Designing a minibinder against a Clostridium 2',5' RNA ligase family protein

The target is a Clostridium protein of the 2',5' RNA ligase family, possibly a single domain of it. The site is built from strands and loops, with hydrophobic patches among many arginines and lysines and a few acidic residues.

Target sequence: MDRYVLVCLIEGKAEKFHDGLVSSVCQKFNKRRQKLPAHITLKAPFETDKISEMERVLEDFTAKRIKTPIKVSGFGKFRRDVIYMDVEVSQEAKEVHDELIEELIKIPWIEFKSNEGKDKVFHCTIVSRRIQDKFKEIWDYVNEHTYVFKLYFDNLSLYKWKDNTWVLYRKFKFREQ

The starting design, a helical minibinder of 66 residues: MVEILLDDLEFADFNALTEEQYQAFIKLREKLEDGVFDFTKEELDGFIDLYESQIFGNKDNLKELV

Modelled complex:
Amino acid sequence: MDRYVLVCLIEGKAEKFHDGLVSSVCQKFNKRRQKLPAHITLKAPFETDKISEMERVLEDFTAKRIKTPIKVSGFGKFRRDVIYMDVEVSQEAKEVHDELIEELIKIPWIEFKSNEGKDKVFHCTIVSRRIQDKFKEIWDYVNEHTYVFKLYFDNLSLYKWKDNTWVLYRKFKFREQ
Amino acid sequence: MVEILLDDLEFADFNALTEEQYQAFIKLREKLEDGVFDFTKEELDGFIDLYESQIFGNKDNLKELV
Repeated sequence: MDRYVLVCLIEGKAEKFHDGLVSSVCQKFNKRRQKLPAHITLKAPFETDKISEMERVLEDFTAKRIKTPIKVSGFGKFRRDVIYMDVEVSQEAKEVHDELIEELIKIPWIEFKSNEGKDKVFHCTIVSRRIQDKFKEIWDYVNEHTYVFKLYFDNLSLYKWKDNTWVLYRKFKFREQ
Repeated sequence: MVEILLDDLEFADFNALTEEQYQAFIKLREKLEDGVFDFTKEELDGFIDLYESQIFGNKDNLKELV
């Protein structure tokens, strides 16, 4: 059994902004980074010895569809535990995402919990490790920054857990147009 | 082992947690972060229930820690 996670990678200028802000927060407040690069989680971690079944689904899914618009701007939070870059998905991106969930649910060994389906809050985490003690200070600092990135839901990327970290296993790209 | 459990907690849906579940989540995270594995039976049962309902991970990794 190996452990995997499915994400959409945030790349380019948005990735660089994210990395800079994460580094700044972690250095200023002595906090730890997440082990994944800038991303939107599509399927929370799962264990399988049948990853080829997931790979087939993702390959077929992306081969038939074009990339769809998303907008990343502003910040949000989950309680006092996560601060994130807010992700606004276009209607087209939402439809593709929900179709992906429908295809993933068909995989016999996959388990979906109530909160990772079509009702998820799309987000790209800035910081989440041990931040409760300084949450207001971190939140205020993060909100001194402004940004807007117009991007695409353009990839489905599998990461594999290896040596206590996440390593890119396989990336599937949607068609350009 | 402990790094897998801590990583599992990063994917929890905090908005869906009941207040009771959230208090259990905080307690589990603190114990794991501090390397404290002296769970009472009641604590362990509560943490397993949390894994089954709201945490995306293998609860057997938690059982092996005890």

All structures, and the effect of every swap, are inferred from computation rather than measured. Each trial modifies the best design so far, the incumbent, and is judged against it. Residues belong to the binder unless assigned to the target.

Trial 1. With R29→M + F56→T, the complex is likely far looser than with the starting design. R29 forms a salt bridge with target D81, and F56 rests on target A44, K113 and E116. The variant has no reliable pose, and losing either the charge or the ring could be responsible.

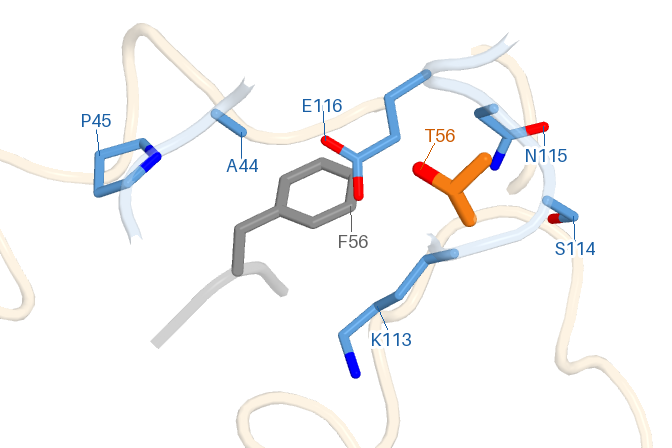
F56→T laid onto the earlier pose near target A44, K113 and E116, with the old side chain gray, the new one orange and target residues blue. Each close-up shows one of several predicted models, with close polar atoms joined by dashes; only those that persist from model to model count as bonds in the text.

Trial 2. In silico, the A12→V + G57→K variant's affinity improves, and it becomes the incumbent. Neither alanine nor valine at 12 makes lasting contact, whereas K57 reaches from its loop to pair with target E111, as glycine could not. That bridge is a plausible source of the gain, though the swaps are not tested separately.

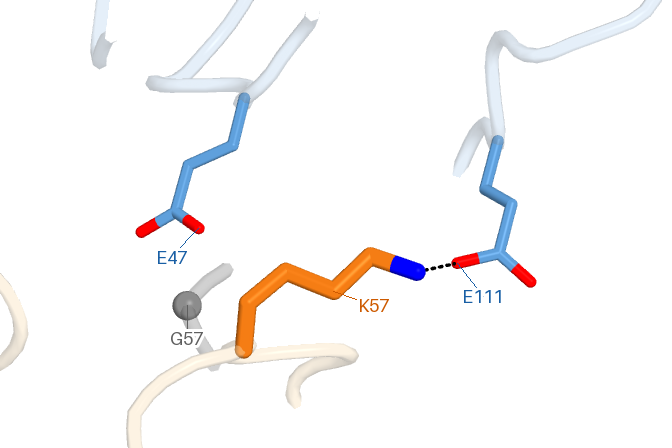
G57→K with target E47 and E111.

Trial 3. Following D8→Y + Y22→D, the binder is predicted to bind far more weakly. D8 pairs with target R3, while Y22 lies against target R79 and D81 and hydrogen bonds to target D81 and Q132. No convincing complex emerges, perhaps because one carboxylate is taken from beside an arginine and another put beside an acid.

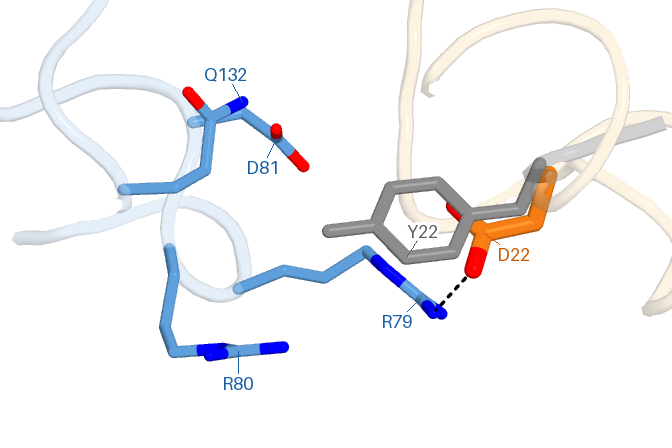
Y22→D with target R79, D81 and Q132.

Trial 4. The complex bearing F11→Q + Y22→E is likely much looser than the incumbent's. F11, in helix 1, sits on target V5, T41, A44 and P45, a largely nonpolar patch ill suited to an amide. Position 22 again trades its ring for an acid, and the binder cannot be placed with confidence.

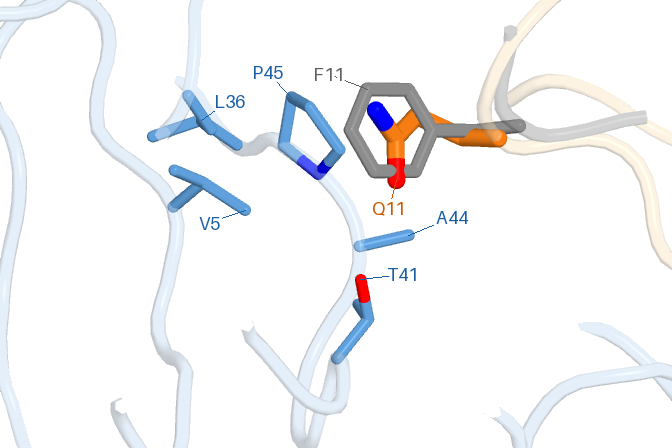
F11→Q with target V5, T41, A44 and P45.

Trial 5. For L6→P + D8→E, computed affinity declines sharply. L6 only grazes target R129, but proline there could break helix 1. Glutamate keeps the charge that D8 offers target R3, with a longer reach. Without a dependable pose, helix damage is only a guess.

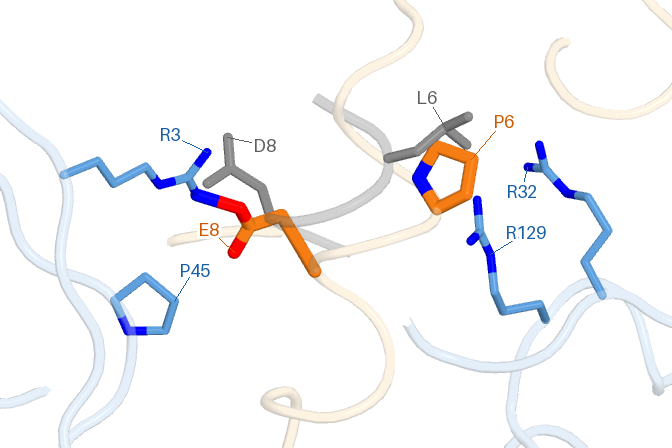
L6→P + D8→E with target R3 and R129.

Trial 6. After F25→E + R29→Q, the binder is expected to bind more weakly. In helix 2, the F25 ring against target D81 becomes a like charge, and position 29 gives up its bridge to that aspartate to lean on target R130. Repulsion replacing attraction at target D81 would explain the decline.

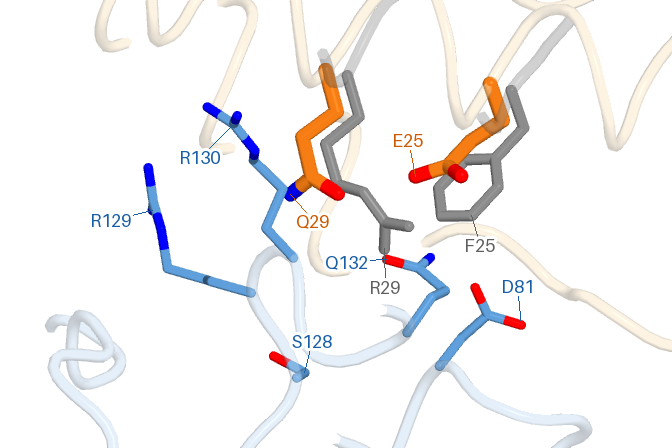
F25→E + R29→Q with target D81 and R130.

Trial 7. With F11→L + F14→K, the complex is likely far looser. Leucine offers less surface to the patch around target P45, and lysine puts a charge where the F14 ring nestles against target F78, R79, D81 and V82. The variant's placement is uncertain, and either aromatic loss could matter.

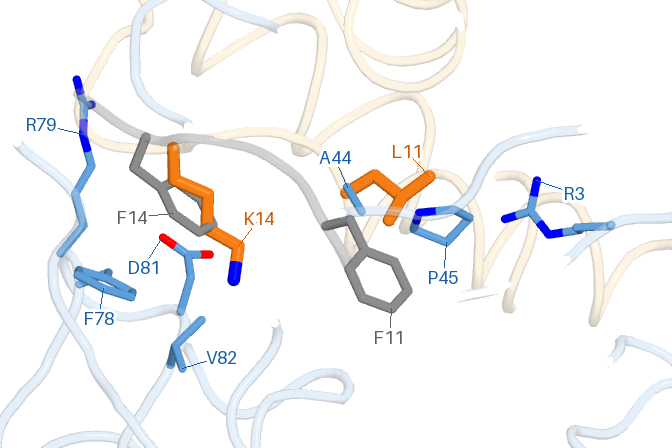
F11→L + F14→K laid onto the earlier pose, with target A44, P45, F78 and V82.

Trial 8. In silico, the D7→L + D13→L variant's affinity falls steeply. D7 pairs with target R3, lies against target W161 and W166, and hydrogen bonds to the latter. D13 hydrogen bonds to target N115. Leucine is similarly branched but can make none of these polar bonds, which may be why no clear pose is found.

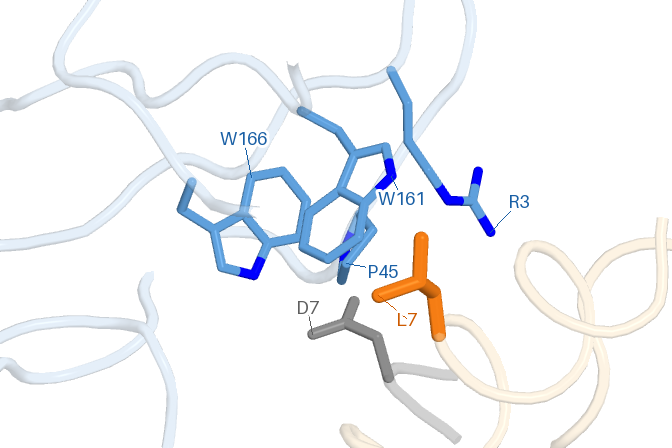
D7→L with target R3, W161 and W166.

Trial 9. Following Y22→E + E33→Q, predicted binding is much weaker. An acid again replaces the tyrosine beside target D81, while glutamine removes the charge that E33 presents to target R32 and R129. Both look electrostatically unfavorable, although there is no trustworthy structure to check.

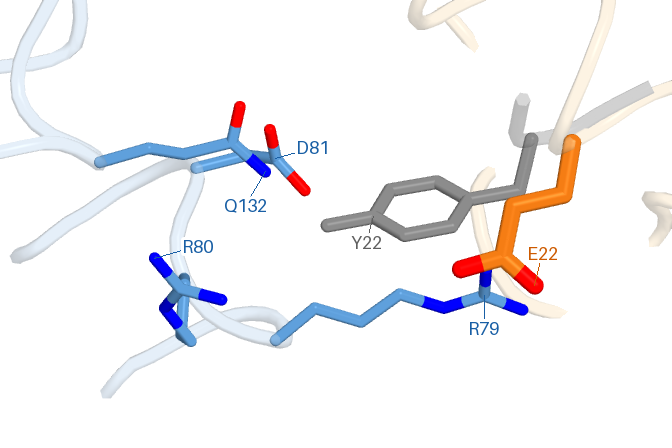
Y22→E with target R79, D81 and Q132.

Trial 10. The complex bearing I4→E + N58→H is likely much looser. E4 still lies on target R3 and W161, as isoleucine does, but brings negative charge close to target E47. H58 hydrogen bonds to that same glutamate, which N58 merely brushes. The cost of charging a hydrophobic position probably outweighs the new bond.

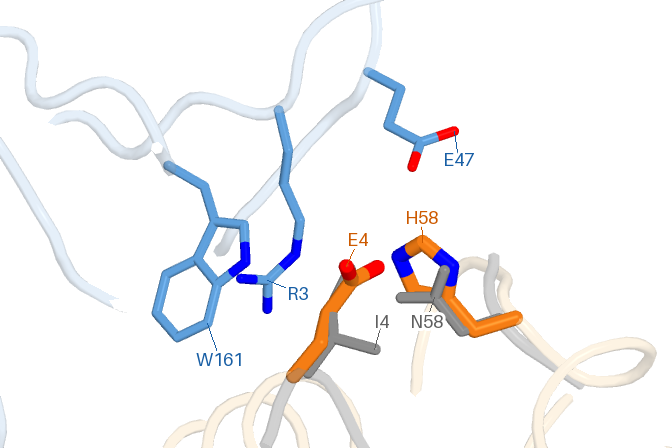
I4→E + N58→H with target R3, E47 and W161.

Trial 11. For D8→E + E33→R, modelled affinity drops far below the incumbent's. E8 preserves the bridge to target R3. R33 forfeits the bridges to target R32 and R129 and sets a positive charge beside target R129 and R130, making charge reversal the likelier cause.

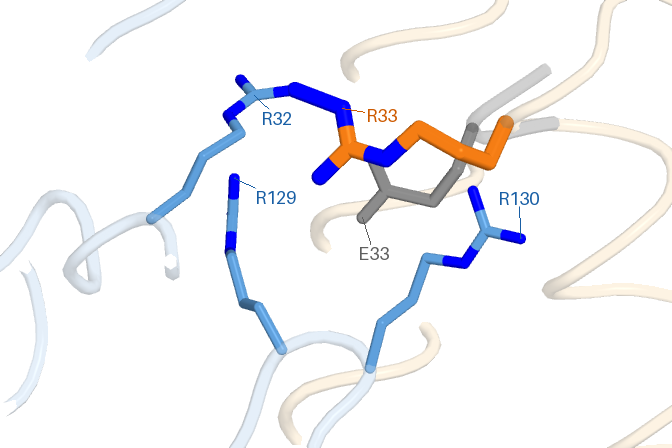
E33→R with target R32, R129 and R130.

Trial 12. After R29→W + E30→W, the binder is expected to bind far more weakly. R29 and E30 pair with target D81 and R130 respectively. Adjacent indoles supply neither charge and may crowd this polar surface, and the variant finds no settled position.

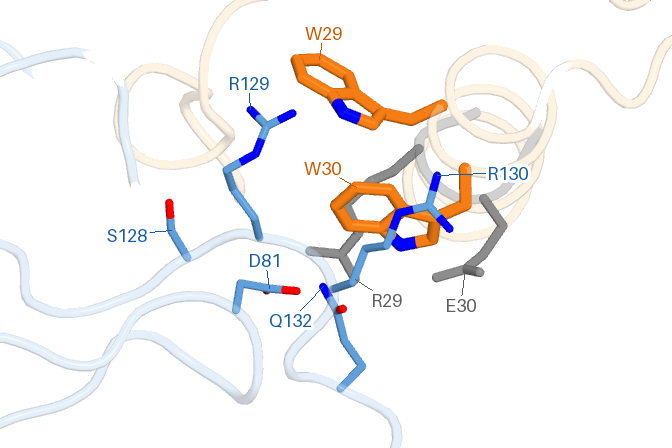
R29→W + E30→W with target D81, R130 and Q132.

Trial 13. With M1→S + L6→I, the complex is likely tighter, and both swaps are carried forward. S1 hydrogen bonds to target N164, which methionine hardly reaches, while I6 only skims target R129, as leucine does. Elsewhere, R29 settles against target R130 and E10 loses its bridge to target R129. The serine bond may help, but its share is not isolated.

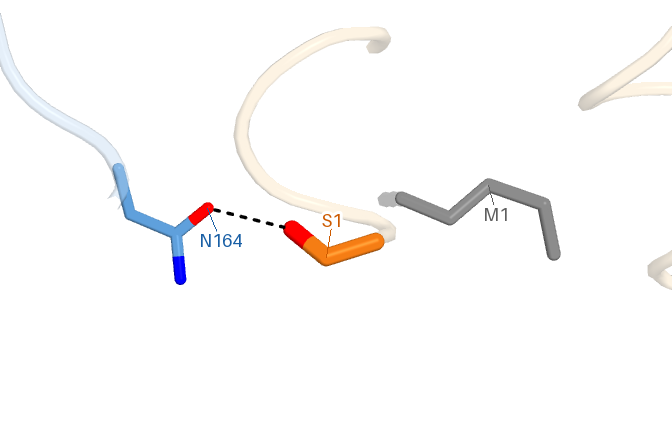
M1→S with target N164.

Trial 14. In silico, the E10→D + D34→E variant's affinity is on par with the incumbent's, so neither swap is kept. The shorter D10 loses the hydrogen bond to target Q34, keeps that to target S128 and pairs with target R129. Position 34 still bridges to target R130. Both positions seem to tolerate a change of length when the charge stays.

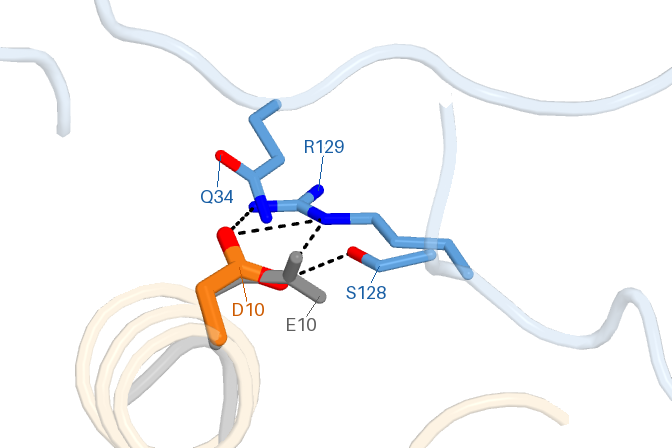
E10→D with target Q34, S128 and R129.

Trial 15. Following E10→H + E33→Y, predicted binding is far weaker. Histidine retains only glancing contact with target Q34 and S128, the hydrogen-bond partners of E10. Tyrosine still rests on target R130 but cannot form the salt bridges to target R32 and R129. Rings appear to be poor substitutes for acids along this basic stretch.

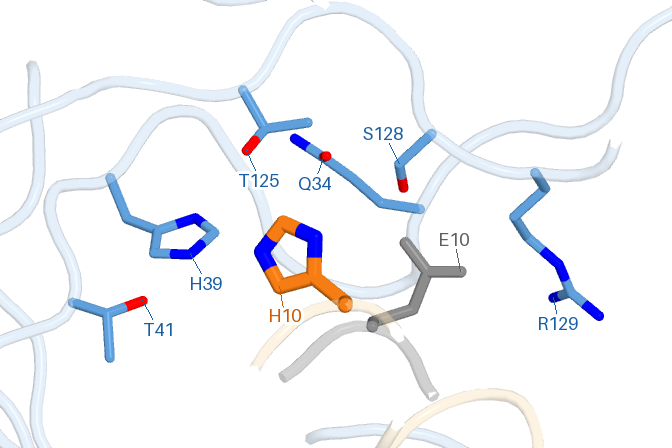
E10→H with target Q34, S128 and R129.

Trial 16. The complex bearing I6→A + D13→N is likely much looser. I6 scarcely meets target R129, D13 lies against target N115, and the variant has no reliable pose. These modest contacts do not explain so large a loss.

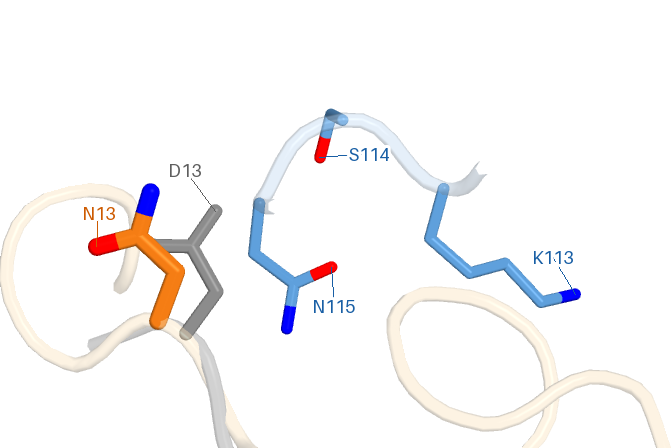
D13→N with target K113, S114 and N115.

Trial 17. For I26→L + R29→Q, computed affinity improves, giving a new incumbent. Leucine keeps isoleucine's contact with target Q132. Like R29 at this stage, Q29 hydrogen bonds to the backbone of target S128 and lies against target R130, and it adds a hydrogen bond to target Q132. A neutral amide may suit these basic surroundings, though L26 could contribute. The same glutamine appears in trial 6, which points to F25→E as the liability there.

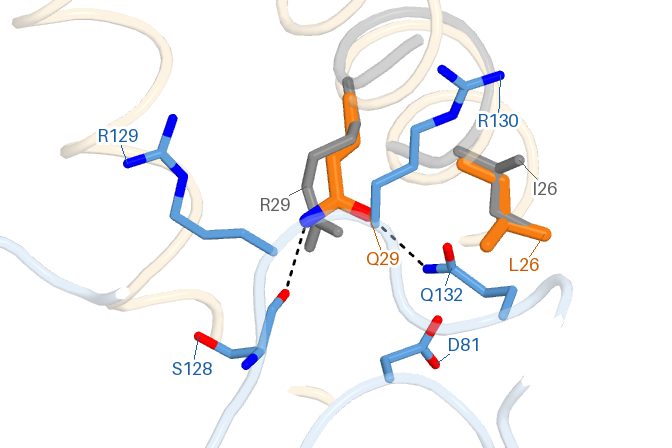
I26→L + R29→Q with target S128, R130 and Q132.

Trial 18. After E3→D + E33→N, the binder is predicted to bind more weakly. D3 preserves the bridge to target K35 and the contact with target N164. N33 still touches target R130 but loses the bridges to target R32 and R129. New bridges form elsewhere, yet apparently do not make up for the missing charge.

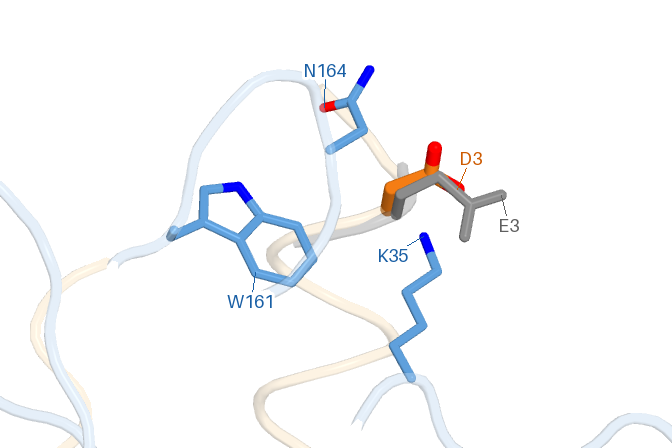
E3→D with target K35 and N164.

The best design is that of trial 17, which carries M1→S + L6→I + A12→V + I26→L + R29→Q + G57→K. Its interface is modelled with confidence, and it is predicted to bind far more tightly than the starting design.

Final sequence: SVEILIDDLEFVDFNALTEEQYQAFLKLQEKLEDGVFDFTKEELDGFIDLYESQIFKNKDNLKELV

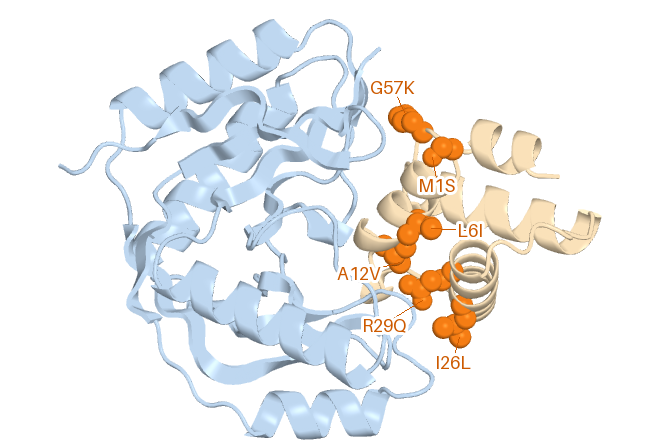
The final complex, with the target pale blue, the binder pale orange and side chains that differ from the start as orange spheres.

The predictions favor a binder that covers the target's nonpolar patches and meets its basic residues with acids, although paired swaps leave each position's share an inference. The packing comes from I4 on target W161, F11 on the patch around target P45, F14 on target F78 and V82, and Y22 and F25 beside target D81. Acids are favored at 7 and 8 for target R3, at 10 for target Q34 and S128, and at 30, 33 and 34 for the cluster of target R32, R129 and R130. E3 faces target K35, and D13 seems worth keeping beside target N115.

The modelled gains accompany new polar contacts around that core: serine at 1 with target N164, glutamine at 29 with target Q132, and lysine at 57 with target E111. The predictions argue against stripping out the interface aromatics, placing acids near target D81 or E47, neutralizing or reversing E33, putting proline in helix 1, and loading 29 and 30 with bulky rings.